# Tuning an antibody Fv against a plasmid stabilization protein

The target was a plasmid stabilization protein from the Microgenomates group, possibly just one domain of it: MTYQIFYVESVLEDIQRLDNVTKKRLKKKIEIYIKNPLRYASKLISPSLGTYRWRIGNYRVVFDLKDKQVIILKIKHRREIYR

The starting binder was an antibody Fv with these heavy and light chains: VH: QVQLVQSGAEVKKPGSSVKVSCKASGGTLRNYIVGWVRQAPGQGLEWVGSVLVVLDSTNYARKFQGRVTITADKSSNIAYMELTSLRFEDTAVYYCARSHKYSYGGYSIVSRHAFGVWGQGTTVTVSS VL: QSALTQPPSASGSPGQSVTISCTGTYNDIGRYNFVSWYQQHAGKVPKLMIFEVSRRPSGVPDRFSGSKSGNTASLTVSGLQAEDEADYYCSSFDSSRNELVFGGGTKLTVL

Predicted starting complex, target first:
Amino acid sequence: MTYQIFYVESVLEDIQRLDNVTKKRLKKKIEIYIKNPLRYASKLISPSLGTYRWRIGNYRVVFDLKDKQVIILKIKHRREIYR
Amino acid sequence: QVQLVQSGAEVKKPGSSVKVSCKASGGTLRNYIVGWVRQAPGQGLEWVGSVLVVLDSTNYARKFQGRVTITADKSSNIAYMELTSLRFEDTAVYYCARSHKYSYGGYSIVSRHAFGVWGQGTTVTVSS
Amino acid sequence: QSALTQPPSASGSPGQSVTISCTGTYNDIGRYNFVSWYQQHAGKVPKLMIFEVSRRPSGVPDRFSGSKSGNTASLTVSGLQAEDEADYYCSSFDSSRNELVFGGGTKLTVL
């Protein structure tokens, strides 16, 4: 089953600042994970940022899951302070 | 307001190729999906393909797979559609379009499947 | 058969309501909420009127509304005005083919 993916605009802005190797890894992993989002996800204990998280290398992708839709809310380096 | 301005009309012979450009002003393409939709004379709208620009993630209608390439140059804010091995039935107006942005729960969302800004169209005529 | 089916024409008098249907399958209309409606005046470019079944972009009058039931989406134009005369296209994402698809279009005439 394939979920449909949506991006918050600020996430797309953050992606453009990543180096090309990281963008390529993100593309490949997102294409895999969207086929079964919960299989690869951790549920966040304190969901102020979102409900679920994927790990992609040193990056964390935070998303909500709603009606067969994956809404990407944040993509941040594991050590990065939010801007 | 964002505007999309496309390259001019083209007259082509069967078997040749065409590359249509789509330049954004007053806004950007890099954080959006750019789609290409065509309309043959007297006919309806037909999706050709799209690109999520920031990830260079393309999706093409199977009808055009192998003949179409959709690209974007983020630095110049221009998207392109190239269609090869042209046939008489490829005669159409080709539109570029940028995905619609809307509010959801305090966030700004870029739609994957709805196009809110359209270029003026580029007429491509394939004739001998 | 991925094409969405619309009536080729519809008509109404000023002030009336007209509903245009868009029928597909579970995989393009029923399963997800990706239906959009576009208005195209003769010789002009398409304009997004409705997206995600029932959402209206800023600047589109509230007399344009969208809905769906099962595998059929509907665009309703209430308080019909002369400028509503145009071609109307539905679109949706066909999840089985991973393609965006359009209906054949409906020519709306204002009598």

The site spanned the target's strands, including Gln4 to Tyr7, and a helical surface bearing Glu9, Leu12, Ile15 and Gln16. Binder residues are labelled heavy or light, and numbering runs sequentially along each chain. All structures and binding outcomes here were computed, not measured experimentally. Each design was compared with the baseline, the best design up to that point.

## Heavy Val110→His

With heavy Val110→His, the complex was predicted to form about as readily as the baseline's. In CDR-H3, histidine kept valine's backbone hydrogen bond to target Tyr7 and its packing against Glu9 and Leu12. The starting design remained the baseline.

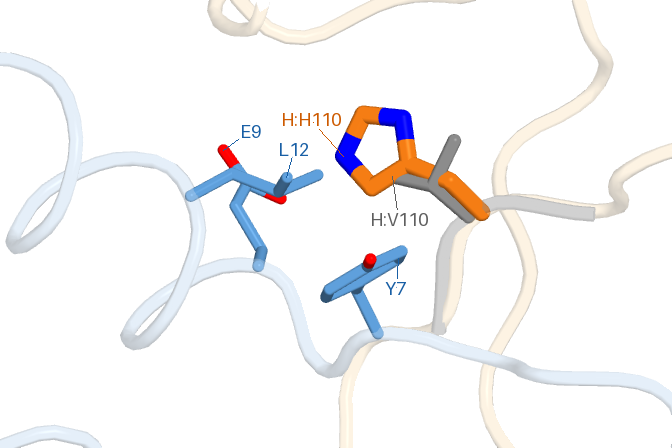
Heavy Val110→His beside target Tyr7, Glu9 and Leu12, with the old side chain gray, the new one orange and target residues blue. Only one of the repeated predictions is pictured each time, with dashes for its possible hydrogen bonds; a bond that most other predictions lack is treated as absent in the text.

## Heavy Val54→Asp and Leu55→Val

This variant's predicted affinity sank far below the baseline's. Both original CDR-H2 residues had packed against target Ile15, and heavy Val54 also against Gln16. No reliable pose emerged, but adding charge and shortening a side chain plausibly spoiled a hydrophobic patch.

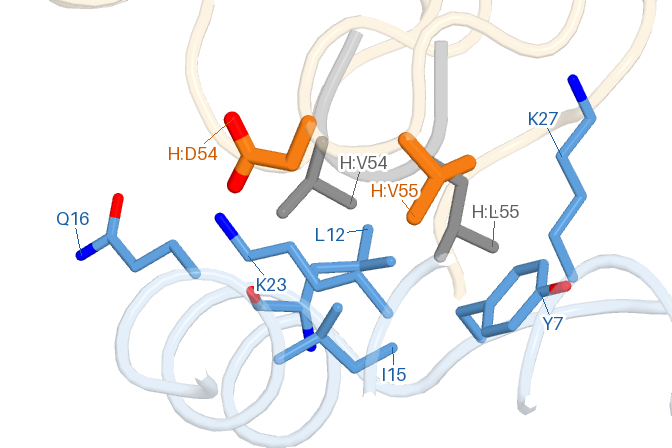
Heavy Val54→Asp and Leu55→Val, overlaid on the baseline pose near target Ile15 and Gln16.

## Heavy Tyr107→Phe and Val110→Trp

This design was expected to bind far less tightly than the baseline. Heavy Tyr107 had rested on target Val8 and Leu73, and heavy Val110 on Glu9 and Leu12. Tryptophan may have been too bulky, but the variant could not be placed confidently, and either substitution could have been responsible.

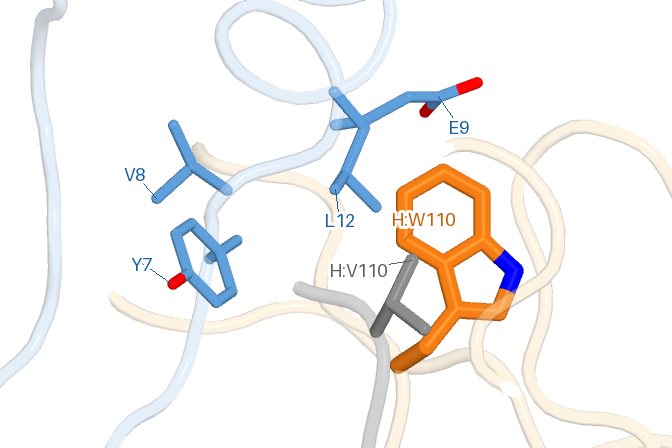
Heavy Val110→Trp near target Tyr7, Val8, Glu9 and Leu12.

## Heavy Arg30→Ser and Leu55→Glu

With this pair, the complex was predicted to form far less readily. Heavy Arg30, in CDR-H1, had hydrogen-bonded to target Gln16, while heavy Leu55 lay against Ile15. The pose became uncertain, perhaps because a carboxylate suited that nonpolar neighbour poorly.

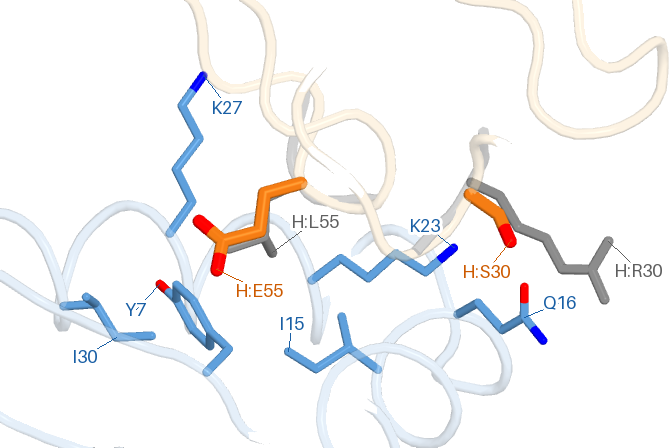
Heavy Arg30→Ser and Leu55→Glu, overlaid on the baseline pose near target Ile15 and Gln16.

## Heavy Tyr32→Pro and Ser108→Asn

Computed affinity stayed about level with the baseline's. Heavy Tyr32 had only grazed target Glu9, and proline made no lasting contact. The pose shifted, with heavy Asn108 trading serine's hydrogen bonds to Glu9 for bonds to the Ile5 and Tyr7 backbone, plus packing on Phe6. The pair was not kept.

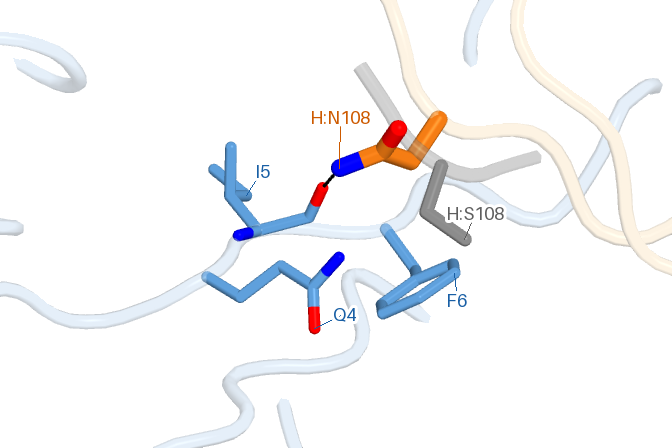
Heavy Ser108→Asn near target Gln4, Ile5 and Phe6, with the old binder overlaid on the new pose.

## Heavy Val54→Phe and light Tyr32→Gln

This variant was expected to bind about as well as the baseline. Heavy Phe54 packed on target Leu12 instead of Ile15 and still touched Gln16. In CDR-L1, light Gln32 gave up tyrosine's hydrogen bond to the Thr2 backbone and its packing on Gln4 and Lys68. New hydrogen bonds elsewhere may have offset the losses, and the baseline stood.

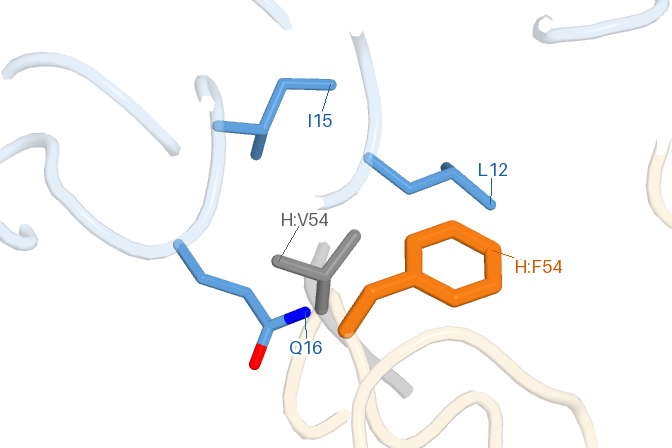
Heavy Val54→Phe beside target Leu12, Ile15 and Gln16.

## Light Phe34→Ala

With light Phe34→Ala, the complex was predicted to form about as readily. Alanine lost the ring's packing against target Gln4 and Phe6, which suggested those contacts were dispensable. Phenylalanine stayed.

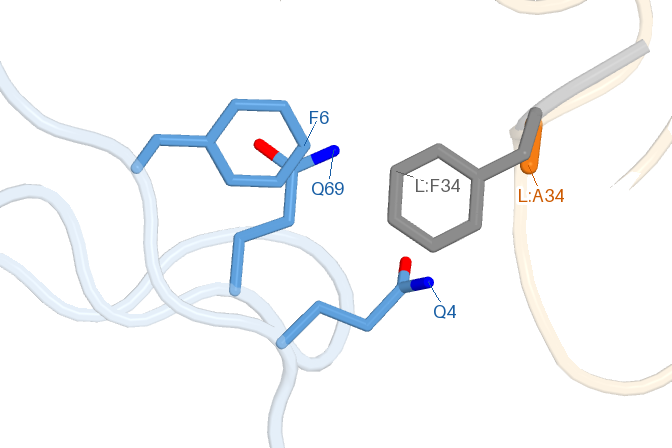
Light Phe34→Ala near target Gln4, Phe6 and Gln69.

## Heavy Ile109→Glu and light Arg31→Lys

Predicted affinity fell far below the baseline's, with no dependable pose. Heavy Ile109 had packed on target Phe6 and Val8, whereas light Arg31 only brushed Met1. Charge on that nonpolar strand surface seemed the likelier problem, though it was not tested alone.

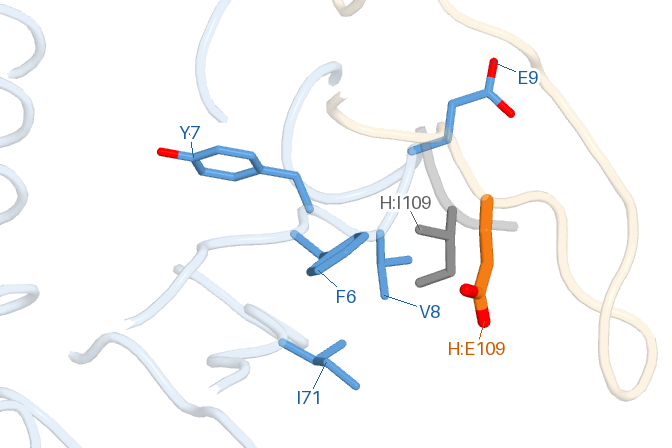
Heavy Ile109→Glu, overlaid on the baseline pose near target Phe6, Val8 and Ile71.

## Heavy Arg30→Ser and Tyr104→Arg

This design was expected to bind more tightly than the baseline. Heavy Ser30 still hydrogen-bonded to target Gln16. In CDR-H3, heavy Arg104 bonded to Gln69, replacing tyrosine's bond to Lys66 and packing on Ile71. Both new side chains suited glutamine's polar amide, but neither could be credited separately. This became the baseline.

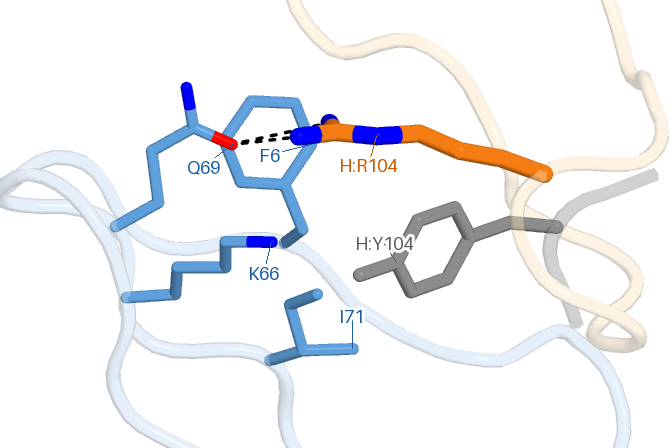
Heavy Tyr104→Arg among target Phe6, Lys66, Gln69 and Ile71.

## Heavy Val110→His and light Tyr32→Phe

With these substitutions, the complex was predicted to form far more readily. Heavy His110 lost valine's backbone bond to target Tyr7 but hydrogen-bonded to Glu9 and still packed on Leu12. Light Phe32, lacking a hydroxyl, lost the Thr2 bond and kept its Lys68 contact. Elsewhere, heavy Leu55 reached Tyr7 and heavy Arg112 bonded to the Ile5 backbone.

Histidine alone had made little difference in the starting design, so the gain may have come from phenylalanine or from the combination of changes. Both were carried forward.

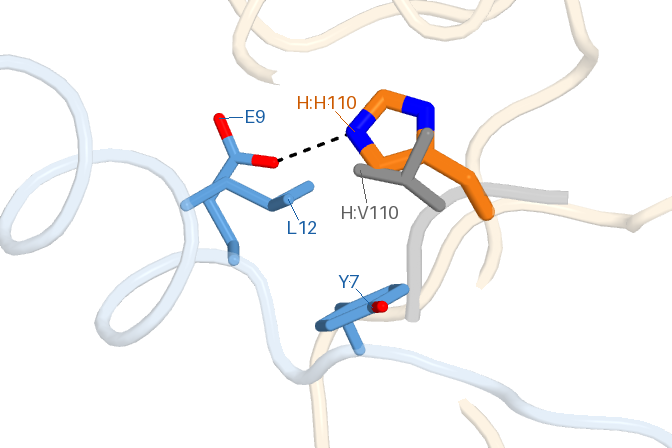
Heavy Val110→His beside target Tyr7, Glu9 and Leu12.

## Light Phe32→Asp

This variant's computed affinity dropped far below the new baseline's. Aspartate still touched target Lys68 but formed no salt bridge. Heavy Leu55 lost Tyr7, and heavy Arg112 lost its Ile5 bond and Phe6 packing. A small, charged residue here may have unsettled the wider interface.

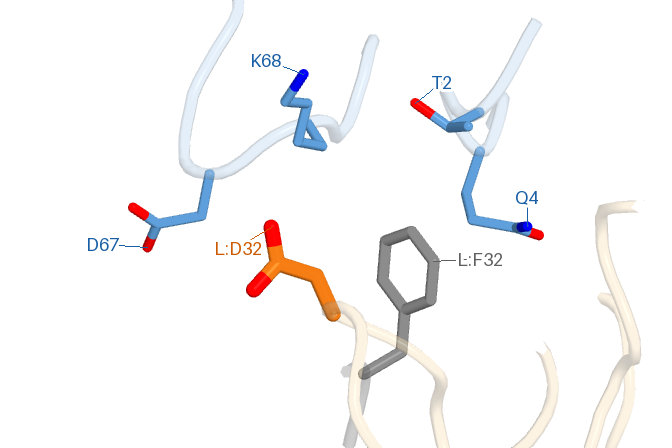
Light Phe32→Asp near target Thr2, Gln4, Asp67 and Lys68.

## Heavy Leu55→Glu

This design was expected to bind far less tightly than the baseline. Leucine had packed against target Tyr7 and Ile15, and glutamate yielded no credible pose. Despite nearby target lysines, the position seemed to need a hydrophobic side chain.

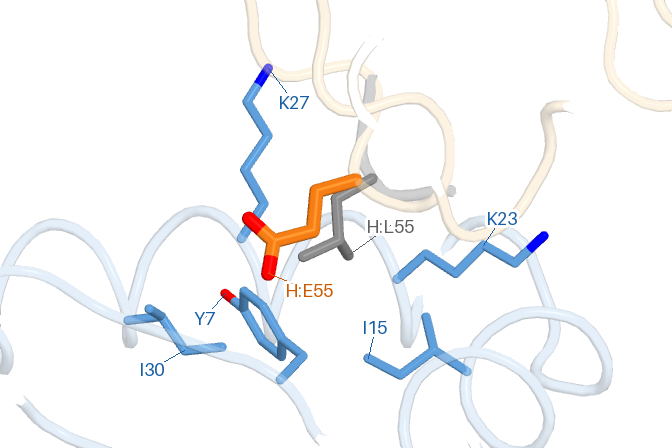
Heavy Leu55→Glu, overlaid on the baseline pose near target Tyr7, Ile15, Lys23 and Lys27.

## Heavy Ile109→Pro and light Ser95→Gly

The complex was predicted to form far less readily with this pair, and its pose was unresolved. Heavy Ile109 had packed on target Phe6, while light Ser95, in CDR-L3, only skimmed Thr2. Proline may have removed that packing or distorted CDR-H3, though glycine could also have contributed.

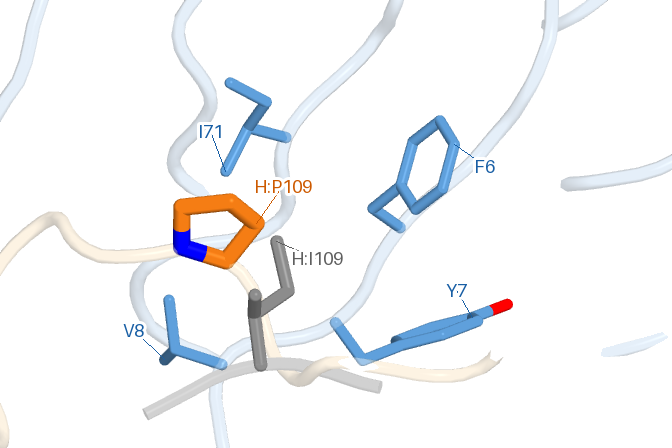
Heavy Ile109→Pro near target Phe6, Tyr7, Val8 and Ile71.

## Heavy Leu55→Ala

Predicted affinity sank far below the baseline's, again without a trustworthy pose. Alanine added no charge, so simply losing leucine's reach to target Tyr7 and Ile15 appeared to be enough.

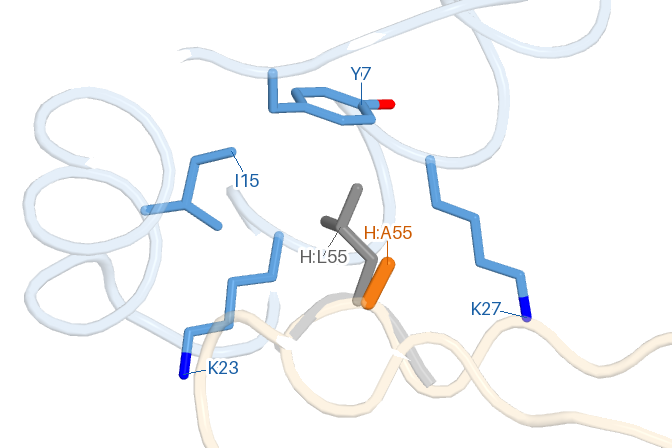
Heavy Leu55→Ala, overlaid on the baseline pose near target Tyr7 and Ile15.

## Heavy Leu52→Lys and Arg112→Tyr

This variant was expected to bind far more weakly than the baseline. Heavy Leu52 had packed on target Tyr7, and heavy Arg112 had lain along Ile5 and Phe6, bonding to the Ile5 backbone. With no convincing pose, either the new charge or the lost arginine could have explained the drop.

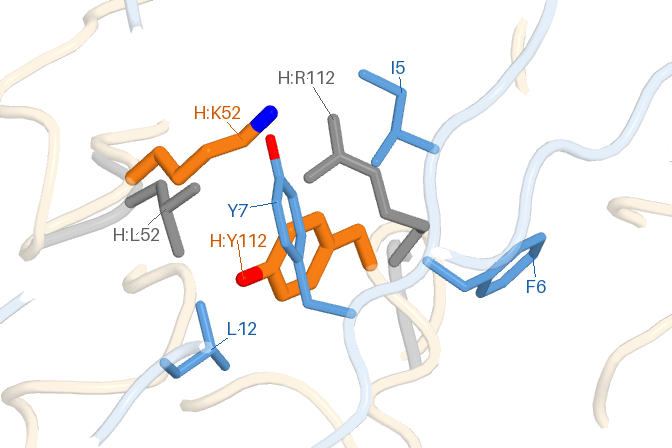
Heavy Leu52→Lys and Arg112→Tyr near target Ile5, Phe6, Tyr7 and Leu12.

## Heavy Val54→Arg and Lys101→Arg

With these two arginines, the complex was predicted to form far less readily and could not be placed reliably. Heavy Val54 had packed on target Ile15 and Gln16, while heavy Lys101 by then only grazed Glu9. Position 54 had accepted phenylalanine, but both designs with a charge there fared badly, hinting at a nonpolar preference.

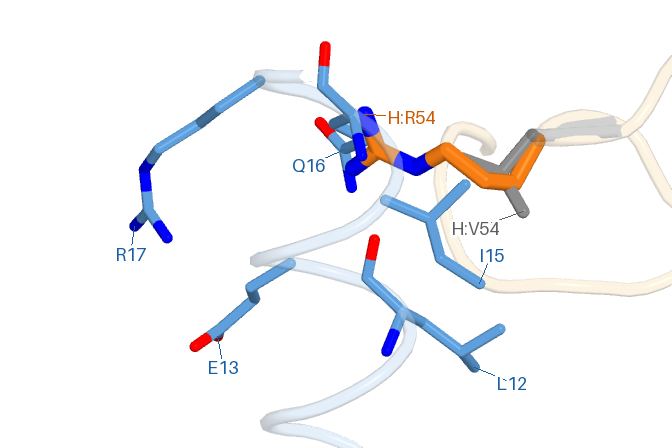
Heavy Val54→Arg, overlaid on the baseline pose near target Leu12, Ile15, Gln16 and Arg17.

## Heavy Leu55→Ile and Arg112→Gly

Computed affinity fell far below the baseline's, and the pose was uncertain. Isoleucine's different branching may have fitted target Tyr7 and Ile15 poorly, while glycine removed the side chain that had packed on Ile5 and Phe6. The effects could not be separated.

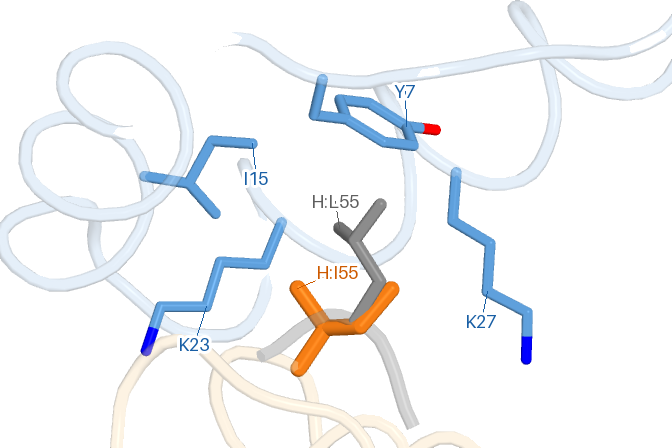
Heavy Leu55→Ile near target Tyr7, Ile15, Lys23 and Lys27.

## Light Phe93→Leu

This design was expected to bind more tightly than the baseline. In CDR-L3, phenylalanine had packed on target Gln4, which leucine only brushed. The contacts did not explain the gain. The substitution was kept.

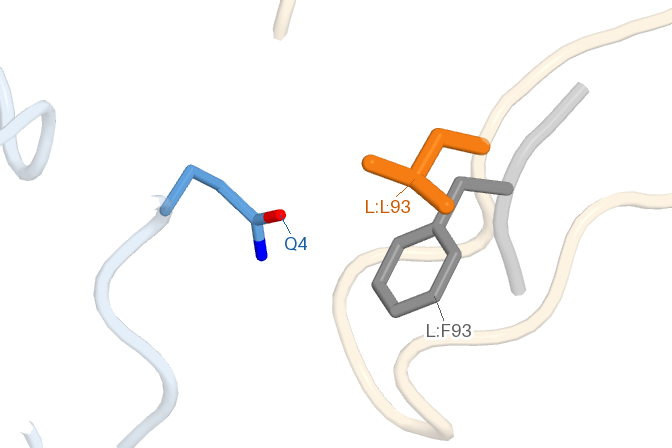
Light Phe93→Leu beside target Gln4.

## The final design

The best design combined heavy Arg30→Ser, Tyr104→Arg and Val110→His with light Tyr32→Phe and Phe93→Leu. It had a confidently modelled interface and was predicted to bind far more tightly than the starting Fv.

Its sequences were: VH: QVQLVQSGAEVKKPGSSVKVSCKASGGTLSNYIVGWVRQAPGQGLEWVGSVLVVLDSTNYARKFQGRVTITADKSSNIAYMELTSLRFEDTAVYYCARSHKYSRGGYSIHSRHAFGVWGQGTTVTVSS VL: QSALTQPPSASGSPGQSVTISCTGTYNDIGRFNFVSWYQQHAGKVPKLMIFEVSRRPSGVPDRFSGSKSGNTASLTVSGLQAEDEADYYCSSLDSSRNELVFGGGTKLTVL

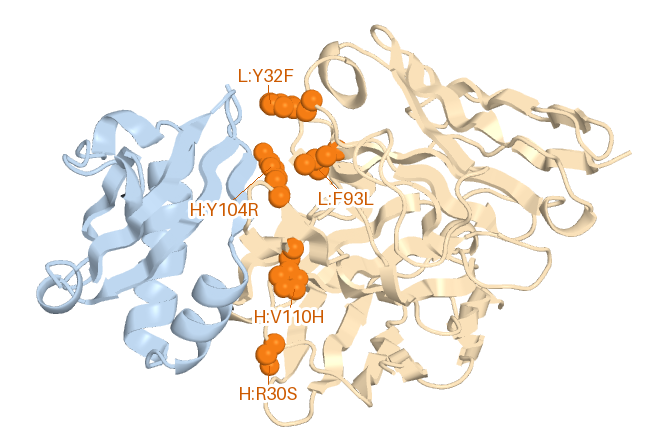
The final complex, with the target pale blue, the binder pale orange and side chains that differ from the start as orange spheres.

## What this target wants

The predictions favored hydrophobic cover for target Tyr7 and Ile15. Heavy Leu55 was the clearest requirement, flanked by nonpolar heavy Leu52 and Val54. Along the strands, they favored keeping heavy Ile109 and Arg112 against target Phe6, and heavy Tyr107 over Val8 and Leu73, although these were only changed in pairs.

Polar partners suited the target's polar side chains: heavy His110 at Glu9 and heavy Arg104 at Gln69, each gained alongside another substitution. On the light chain, the predictions favored phenylalanine at 32 and leucine at 93, while the ring at 34 appeared optional.

The changes to avoid were shrinking or charging heavy 55 and placing aspartate at light 32. On less direct evidence, the predictions also disfavored charge at heavy 52, 54 or 109, proline at heavy 109 and tryptophan at heavy 110.